Student: The target is a tRNA-splicing endonuclease subunit Sen15 domain-containing protein from Agaricomycotina.

Target sequence: MLHSSLSPLQPFLQKYPSSAPSLIQAYSDLLFTQHWTELTLLDLPVGRVAISGHKPTEQGAKLVLPCSLDESLSLHWLSQVFAALGPQVPELYLGIVSPDSSIVYYKISKGIVKPPM

Starting minibinder: EIELEFEIPLPDDGDERLRLTIESNASNAAIFESFRKLIRDFVESLDLTDEQFEDLLEQIKEAYDEMEENGVDYDEGELDEFIEELIEIYRRR

Folding the sequences together gives this model.
Amino acid sequence: MLHSSLSPLQPFLQKYPSSAPSLIQAYSDLLFTQHWTELTLLDLPVGRVAISGHKPTEQGAKLVLPCSLDESLSLHWLSQVFAALGPQVPELYLGIVSPDSSIVYYKISKGIVKPPM
Amino acid sequence: EIELEFEIPLPDDGDERLRLTIESNASNAAIFESFRKLIRDFVESLDLTDEQFEDLLEQIKEAYDEMEENGVDYDEGELDEFIEELIEIYRRR
């Protein structure tokens, strides 16, 4: 049963059924646990939906890409994601959703080479 | 919340790198499981040079040290097994 606050997800759950569980879990976590506001959904041309919203006490919208712990991610695919978002979007959160519904968020950014320390 | 800085080269983009920072309240086990999964997936998807792979291994060891400094204990045998797994993956490429 989909909580009424999650109704904006419904078209994307139908369009992308294999990623639906991770999208539901991440959207619910951001909305109810992390208390993000103004959540909107971005249908990316790489076959995934990203969540845009505002973190409490931070300025500017942030992007979260829900992913399942069980799926394989490639850096080539991640490059395509950044290309689809455009050069004005320098960072993205990956929300890695475990089978126990816990989520680990990784902030991923593109940067020019920084020497290793 | 653990702030790790981890740089991985992007394929076909030359000088660009991905940086990773962990922002999570998840359990230690979930953090390690997801971290190993991401690194494994990234190594499988890249044609790293030997130098880049050695740098990656050093960054992994530094990340584990940082986790331990923040009270996220790990088993030394688990790290050794992960390193050996990555070497095997790298050699297959």

Tutor: All structures and outcomes here come from computation, so better or worse reflects a prediction rather than a measured affinity.

Student: What happens if the binder takes Pro11Val and Leu18Ala?

Tutor: The predicted effect is negative. Loop residue Pro11 rests against target Leu75 and His76, while Leu18, on the second strand, meets target Leu75 and Ile108. Valine makes no lasting contact and alanine only grazes the surface, so lost hydrophobic packing is a likely cause. The starting design remains the reference.

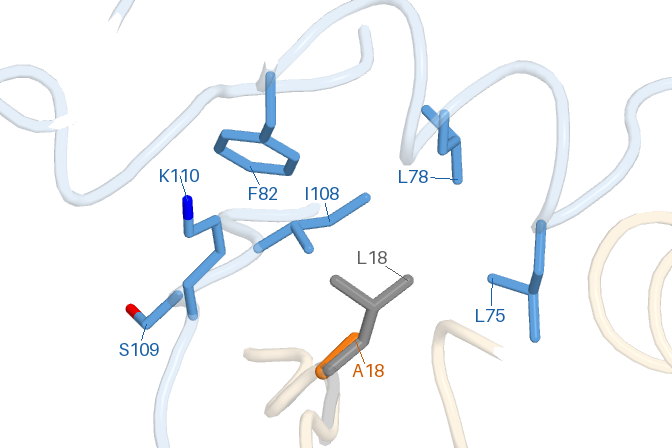
Leu18Ala near target Leu75 and Ile108, with the old side chain gray, the new one orange and target residues blue. The close-ups each come from a single predicted structure, whose polar contacts are dashed; the text goes by what most predictions agree on, which may be fewer bonds.

Student: What about Arg17Pro and Arg19Tyr on that strand?

Tutor: Their predicted effect is negative. Both arginines form backbone hydrogen bonds with the target, at Gly111 and Ser109 respectively. Tyr19 keeps its bond and adds packing on target Gly111, Lys114 and Pro115. Pro17, which has no amide hydrogen to donate, loses its bond, and that may outweigh the gain.

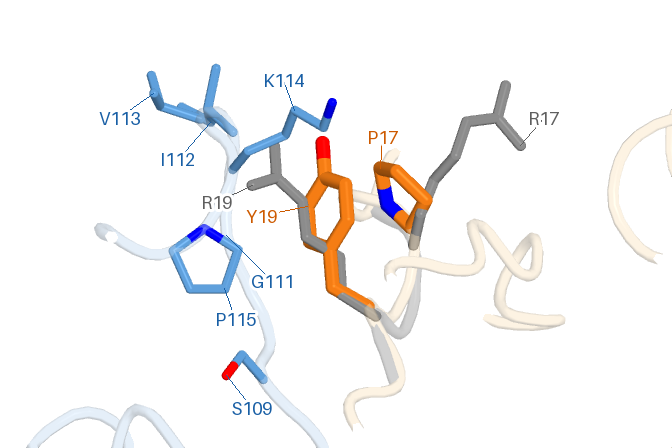
Arg19Tyr and Arg17Pro beside target Ser109, Gly111 and Lys114.

Student: And Glu5Trp with Glu7Pro, on the first strand?

Tutor: This variant is also negative in the prediction. Neither glutamate has much target contact. Trp5 gains packing on target Lys114, while Pro7 has no stable partner. The contacts don't explain the decline, though proline might disturb the binder's own strand.

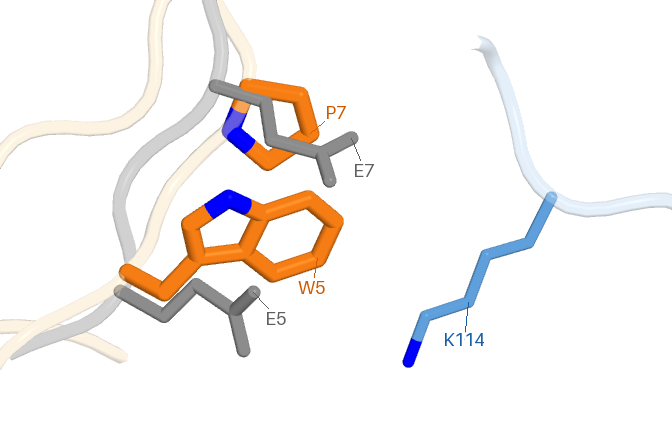
Glu5Trp and Glu7Pro with target Lys114.

Student: How do Glu33Tyr and Ser34Ile fare in the first helix?

Tutor: The predicted effect is strongly negative. In the reference, Glu33 lies against target Leu69, and Ser34 nestles among target Ile96, Val104 and Tyr106, hydrogen-bonding to the tyrosine. Isoleucine lacks the hydroxyl for that bond, but the variant cannot be placed on the target reliably, so its contacts are unknown.

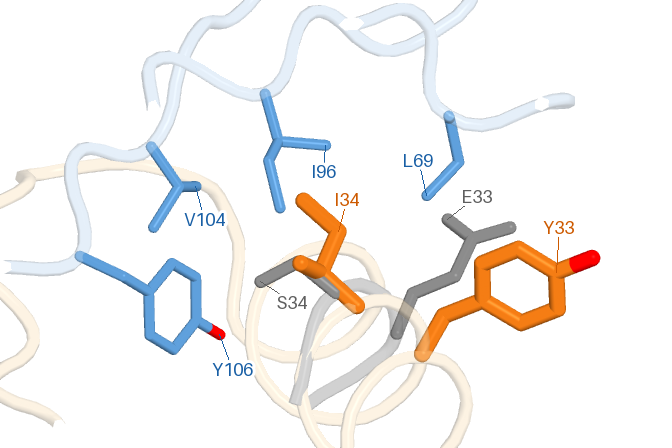
Ser34Ile and Glu33Tyr with target Leu69, Ile96, Val104 and Tyr106.

Student: Further along the helix, what do Phe42Leu and Ser45Asp do?

Tutor: They have a negative predicted effect. Asp45 preserves serine's contact with target Ser74 and its hydrogen bond to the target's Leu75 backbone. Leu42, however, loses phenylalanine's packing on target Leu75 and Leu78, suggesting that the smaller side chain falls short.

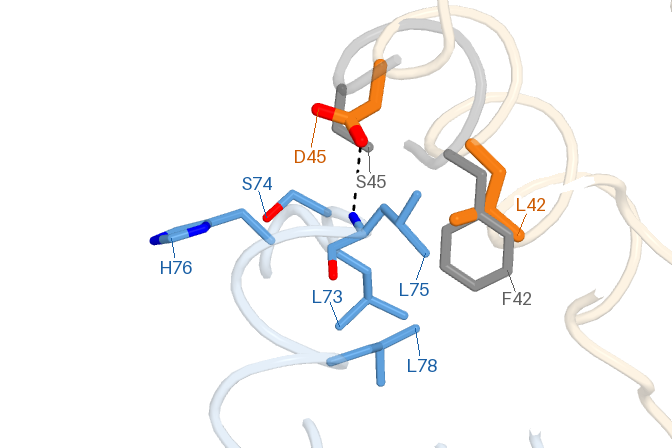
Ser45Asp and Phe42Leu near target Ser74, Leu75 and Leu78.

Student: Suppose we take Glu1Asn and Arg19Trp.

Tutor: The predicted effect is positive, and this variant becomes the reference. Arg19 puts a positive charge close to target Lys114. Tryptophan removes that repulsion, keeps the backbone bond to target Ser109, and packs against that serine, Lys114 and Pro115. Position 1 has no lasting target contact either way, so tryptophan is the likelier contributor, although it isn't tested alone.

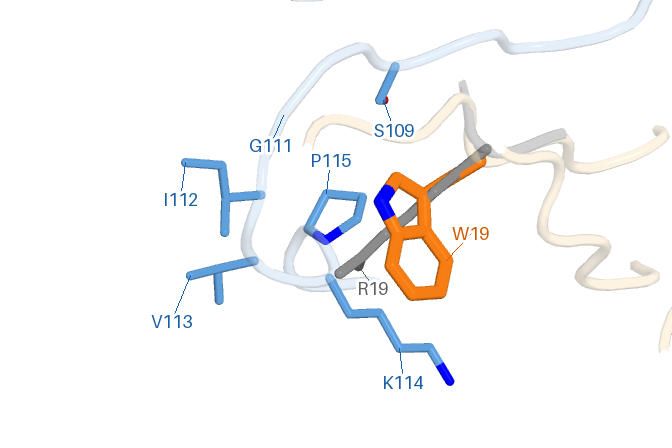
Arg19Trp beside target Ser109, Lys114 and Pro115.

Student: What comes of Glu33Arg with Ser34Thr?

Tutor: The predicted effect is neutral, so the reference stays. Threonine retains serine's packing and its hydrogen bond to target Tyr106. Arg33 still touches target Leu69, adding a salt bridge to target Asp100 and hydrogen bonds to Ser98 and Ser102. Elsewhere, binder Ser24 loses its bond to target Ile103. Extra polar contacts need not bring a net gain.

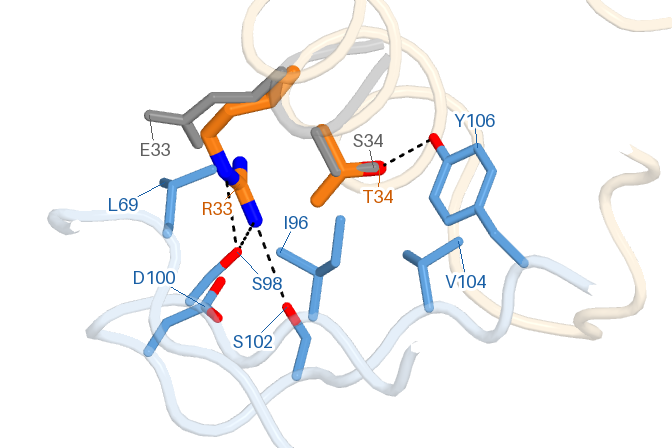
Ser34Thr and Glu33Arg near target Asp100, Ser102 and Tyr106.

Student: How about Arg17Lys, Ala30Asn and Leu38Met together?

Tutor: That combination is strongly negative in the prediction. Lys17 keeps the backbone bond to target Gly111. Asn30 hydrogen-bonds to target Asp100 and Ser102, in a region alanine only brushes. Met38 extends leucine's packing on target Ile96 and Tyr106 to Leu73 and Leu94. These apparent gains leave the drop unexplained.

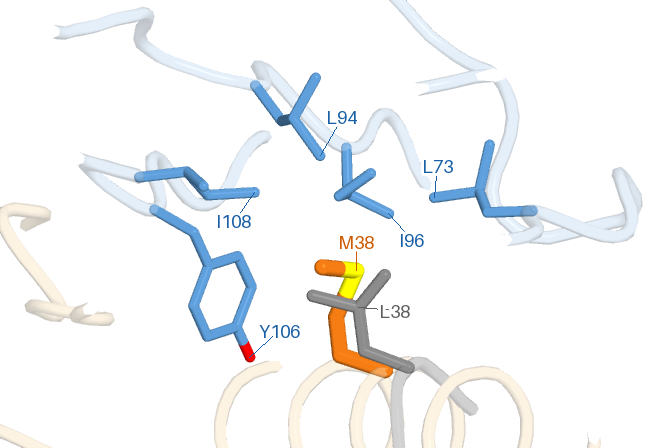
Leu38Met among target Leu73, Leu94, Ile96 and Tyr106.

Student: And Leu18Phe with Thr49Ser?

Tutor: The prediction is essentially unchanged, and neither mutation is kept. Phe18 retains leucine's contacts with target Leu75, Ile108 and Lys110 and also reaches Leu78 and Phe82. Loop position 49 makes no consistent contact as either residue. The hydrophobic patch seems to have room for a ring, without rewarding it here.

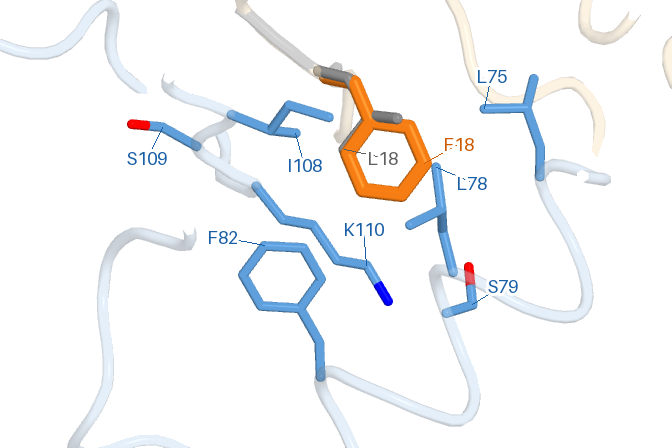
Leu18Phe near target Leu75, Leu78, Phe82 and Ile108.

Student: What if Ala26Leu, Phe35Leu and Phe42Leu are combined?

Tutor: A large negative effect is predicted. Leu26 in the loop gains packing on target Ser102, Ile103 and Val104, and Leu35 adds packing on target Tyr106. But nearby binder Ser24 loses its hold on target Ile103 and Val104, and Leu42 again scarcely reaches target Leu75 and Leu78. Either loss could matter.

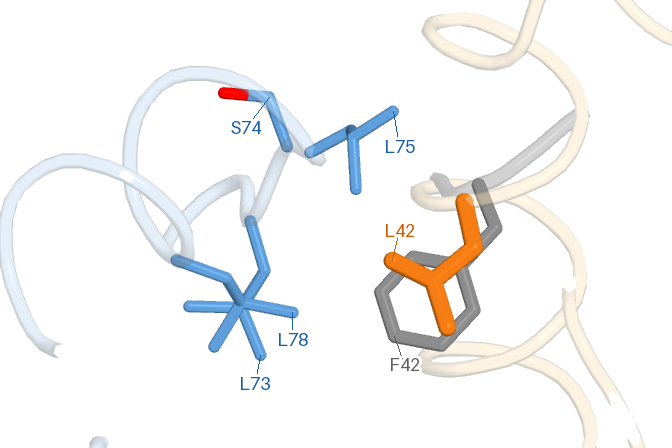
Phe42Leu beside target Leu73, Leu75 and Leu78.

Student: What does Pro9Thr with Ser34Phe give?

Tutor: The predicted effect is strongly negative. Pro9, on the first strand, only skims target Leu75, and threonine loses even that. Phe34 touches target Ile96 and Tyr106 but gives up the hydrogen bond. Binder Glu23 also loses its salt bridge to target Lys55 and backbone bond to Tyr105. The ring may push the partners apart, and the outcomes with isoleucine and threonine likewise suggest that position 34 prefers a small hydroxyl-bearing residue.

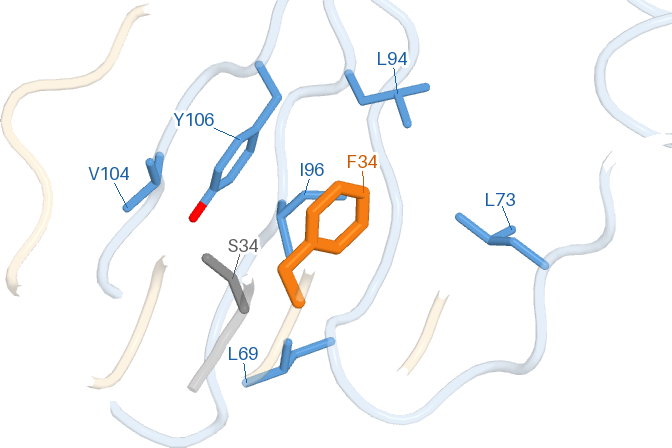
Ser34Phe near target Ile96, Val104 and Tyr106.

Student: How do Leu10Ile and Ala30Val compare with the reference?

Tutor: Their predicted effect is negative. Ile10 in the loop touches target Lys110 as leucine does, and Val30 in the helix gains packing on target Ser102. Binder Glu23 loses its salt bridge to target Lys107, while binder Asp13 gains one to Lys110. That exchange offers no clear explanation.

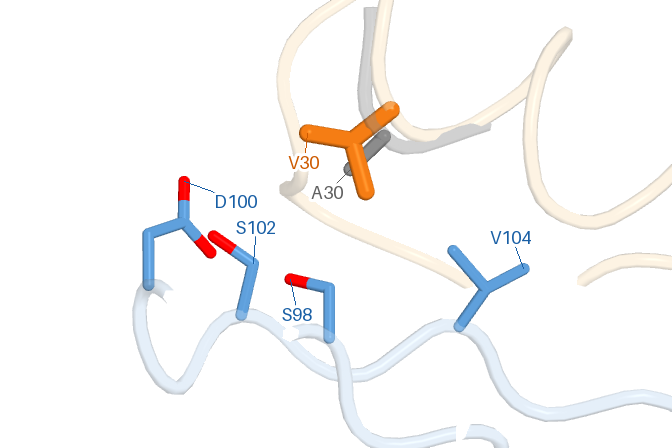
Ala30Val near target Ser98, Ser102 and Val104.

Student: And Glu5Arg, Ser24Thr and Leu46Phe?

Tutor: The prediction comes out negative. Thr24 and Phe46, both in loops, preserve the old contacts. Arg5 packs along target Lys114, Pro115 and Met117 and hydrogen-bonds to the proline's backbone, but it forfeits the salt bridge that Glu5 makes with Lys114 in this reference. Reversing the charge beside a lysine is a plausible cost.

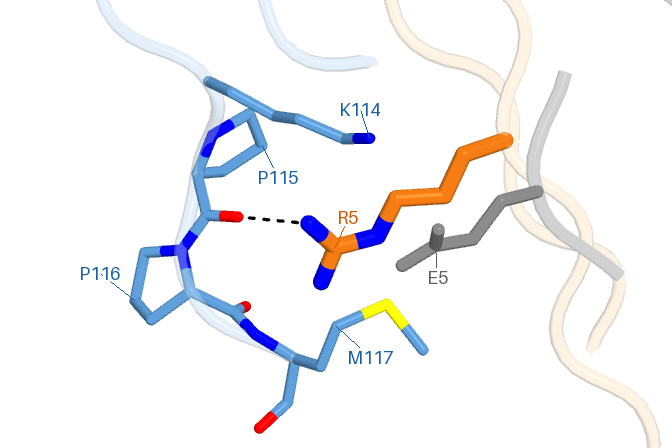
Glu5Arg alongside target Lys114, Pro115 and Met117.

Student: What happens with Leu10Asn, Leu18Phe and Leu46Val?

Tutor: Here the predicted effect is positive, and all three enter the reference. Asn10 largely lets go of target Lys110, Val46 stays on target Leu75, and Phe18 spreads onto target Leu78, Ser79 and Phe82. In the loop, binder Pro11 and Asp12 pick up contacts with target His76. Since Leu18Phe is neutral alongside Thr49Ser, the gain may depend on its companions, perhaps through a resettled loop.

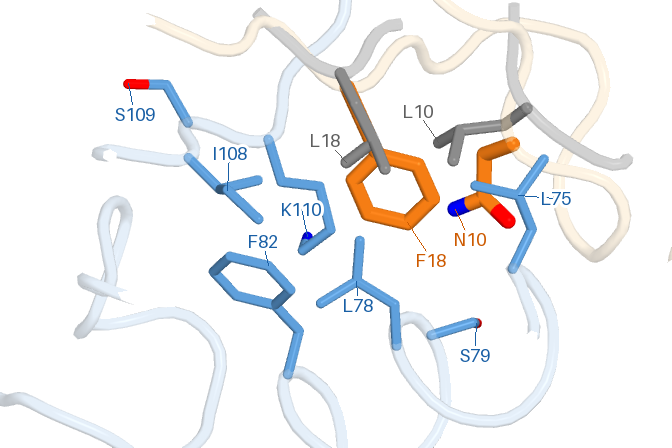
Leu18Phe and Leu10Asn near target Leu75, Ser79, Phe82 and Lys110.

Student: What about Arg17Asp, Trp19Leu and Lys37Asn?

Tutor: The predicted effect is strongly negative. The strand's backbone bonds survive, but Leu19 loses tryptophan's broad packing between target Ser109 and Pro115. In the helix, Asn37 loses lysine's hydrogen bond to the target's Glu71 backbone. Salt bridges from binder Glu5 and Glu16 to target Lys114 and Lys110 also vanish. Backbone pairing alone appears insufficient.

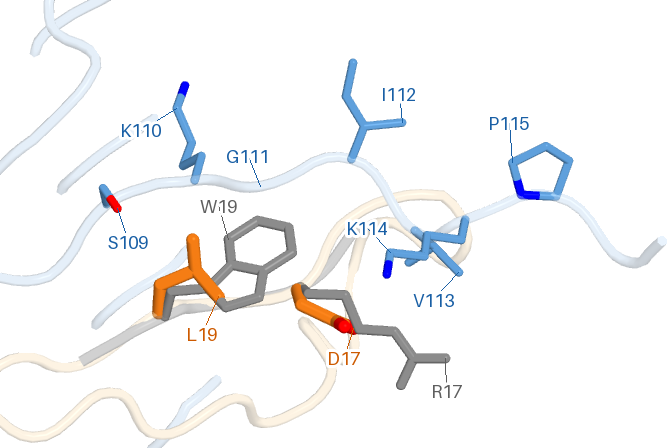
Trp19Leu and Arg17Asp along target Ser109, Gly111, Lys114 and Pro115.

Student: And Thr21Gln with Ile22Val on the second strand?

Tutor: This pair has a positive predicted effect and is carried forward. Gln21 keeps the backbone bond to target Lys107, and its longer side chain reaches target Met117. Val22 packs on target Tyr106 as isoleucine does. The added reach may help, though the two mutations aren't separated.

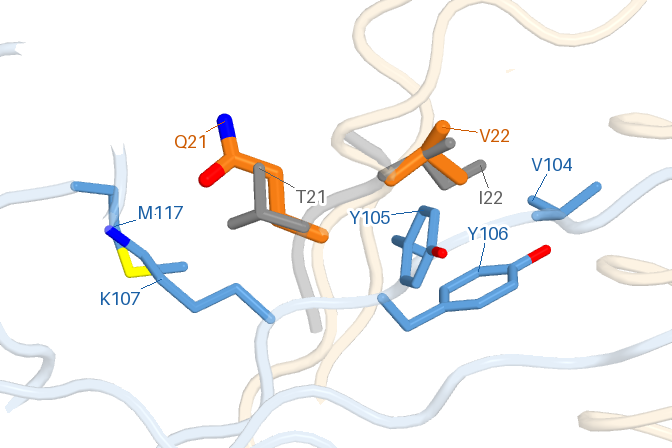
Thr21Gln and Ile22Val near target Tyr106, Lys107 and Met117.

Student: Which design is best overall?

Tutor: That latest variant, which carries Glu1Asn, Leu10Asn, Leu18Phe, Arg19Trp, Thr21Gln, Ile22Val and Leu46Val. It is predicted to be far better than the start, and its interface is modelled with confidence.

Final sequence: NIELEFEIPNPDDGDERFWLQVESNASNAAIFESFRKLIRDFVESVDLTDEQFEDLLEQIKEAYDEMEENGVDYDEGELDEFIEELIEIYRRR

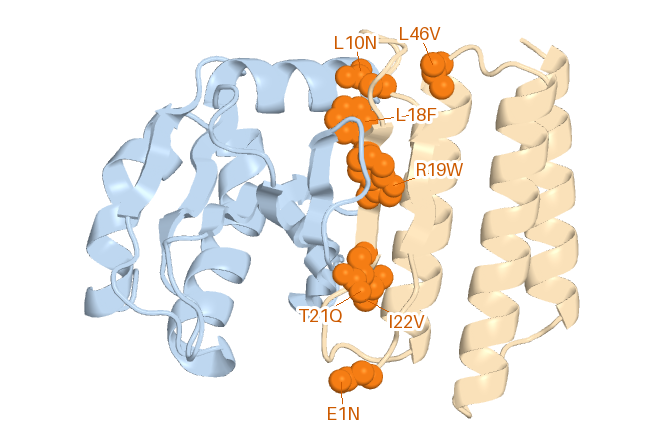
The whole final complex, with the target pale blue, the binder pale orange and side chains that differ from the start as orange spheres.

Student: So what does this target want from a binder?

Tutor: The predictions favor a strand and a helix working together. Binder positions 17, 19, 21 and 23 pair their backbone with target Gly111, Ser109, Lys107 and Tyr105. The best side chains seen there include a large hydrophobic residue at 18 facing target Leu75 and Ile108, tryptophan at 19 against target Lys114 and Pro115, and glutamine at 21 followed by valine. Glutamates at binder positions 5, 16 and 23 complement the target's lysines.

On the helix, they favor serine or threonine at 34 to bond with target Tyr106, lysine at 37 to reach the target's backbone, and phenylalanine at 42 beside target Leu75.

They disfavor proline in the strands, positive charge near target Lys114, bulky hydrophobic residues at 34, and smaller side chains at 18 or 42 or in place of Trp19. Both enlargements at 30 also accompany declines. Because every variant combines mutations, these preferences remain inferences, and added contacts alone are a poor guide to predicted binding.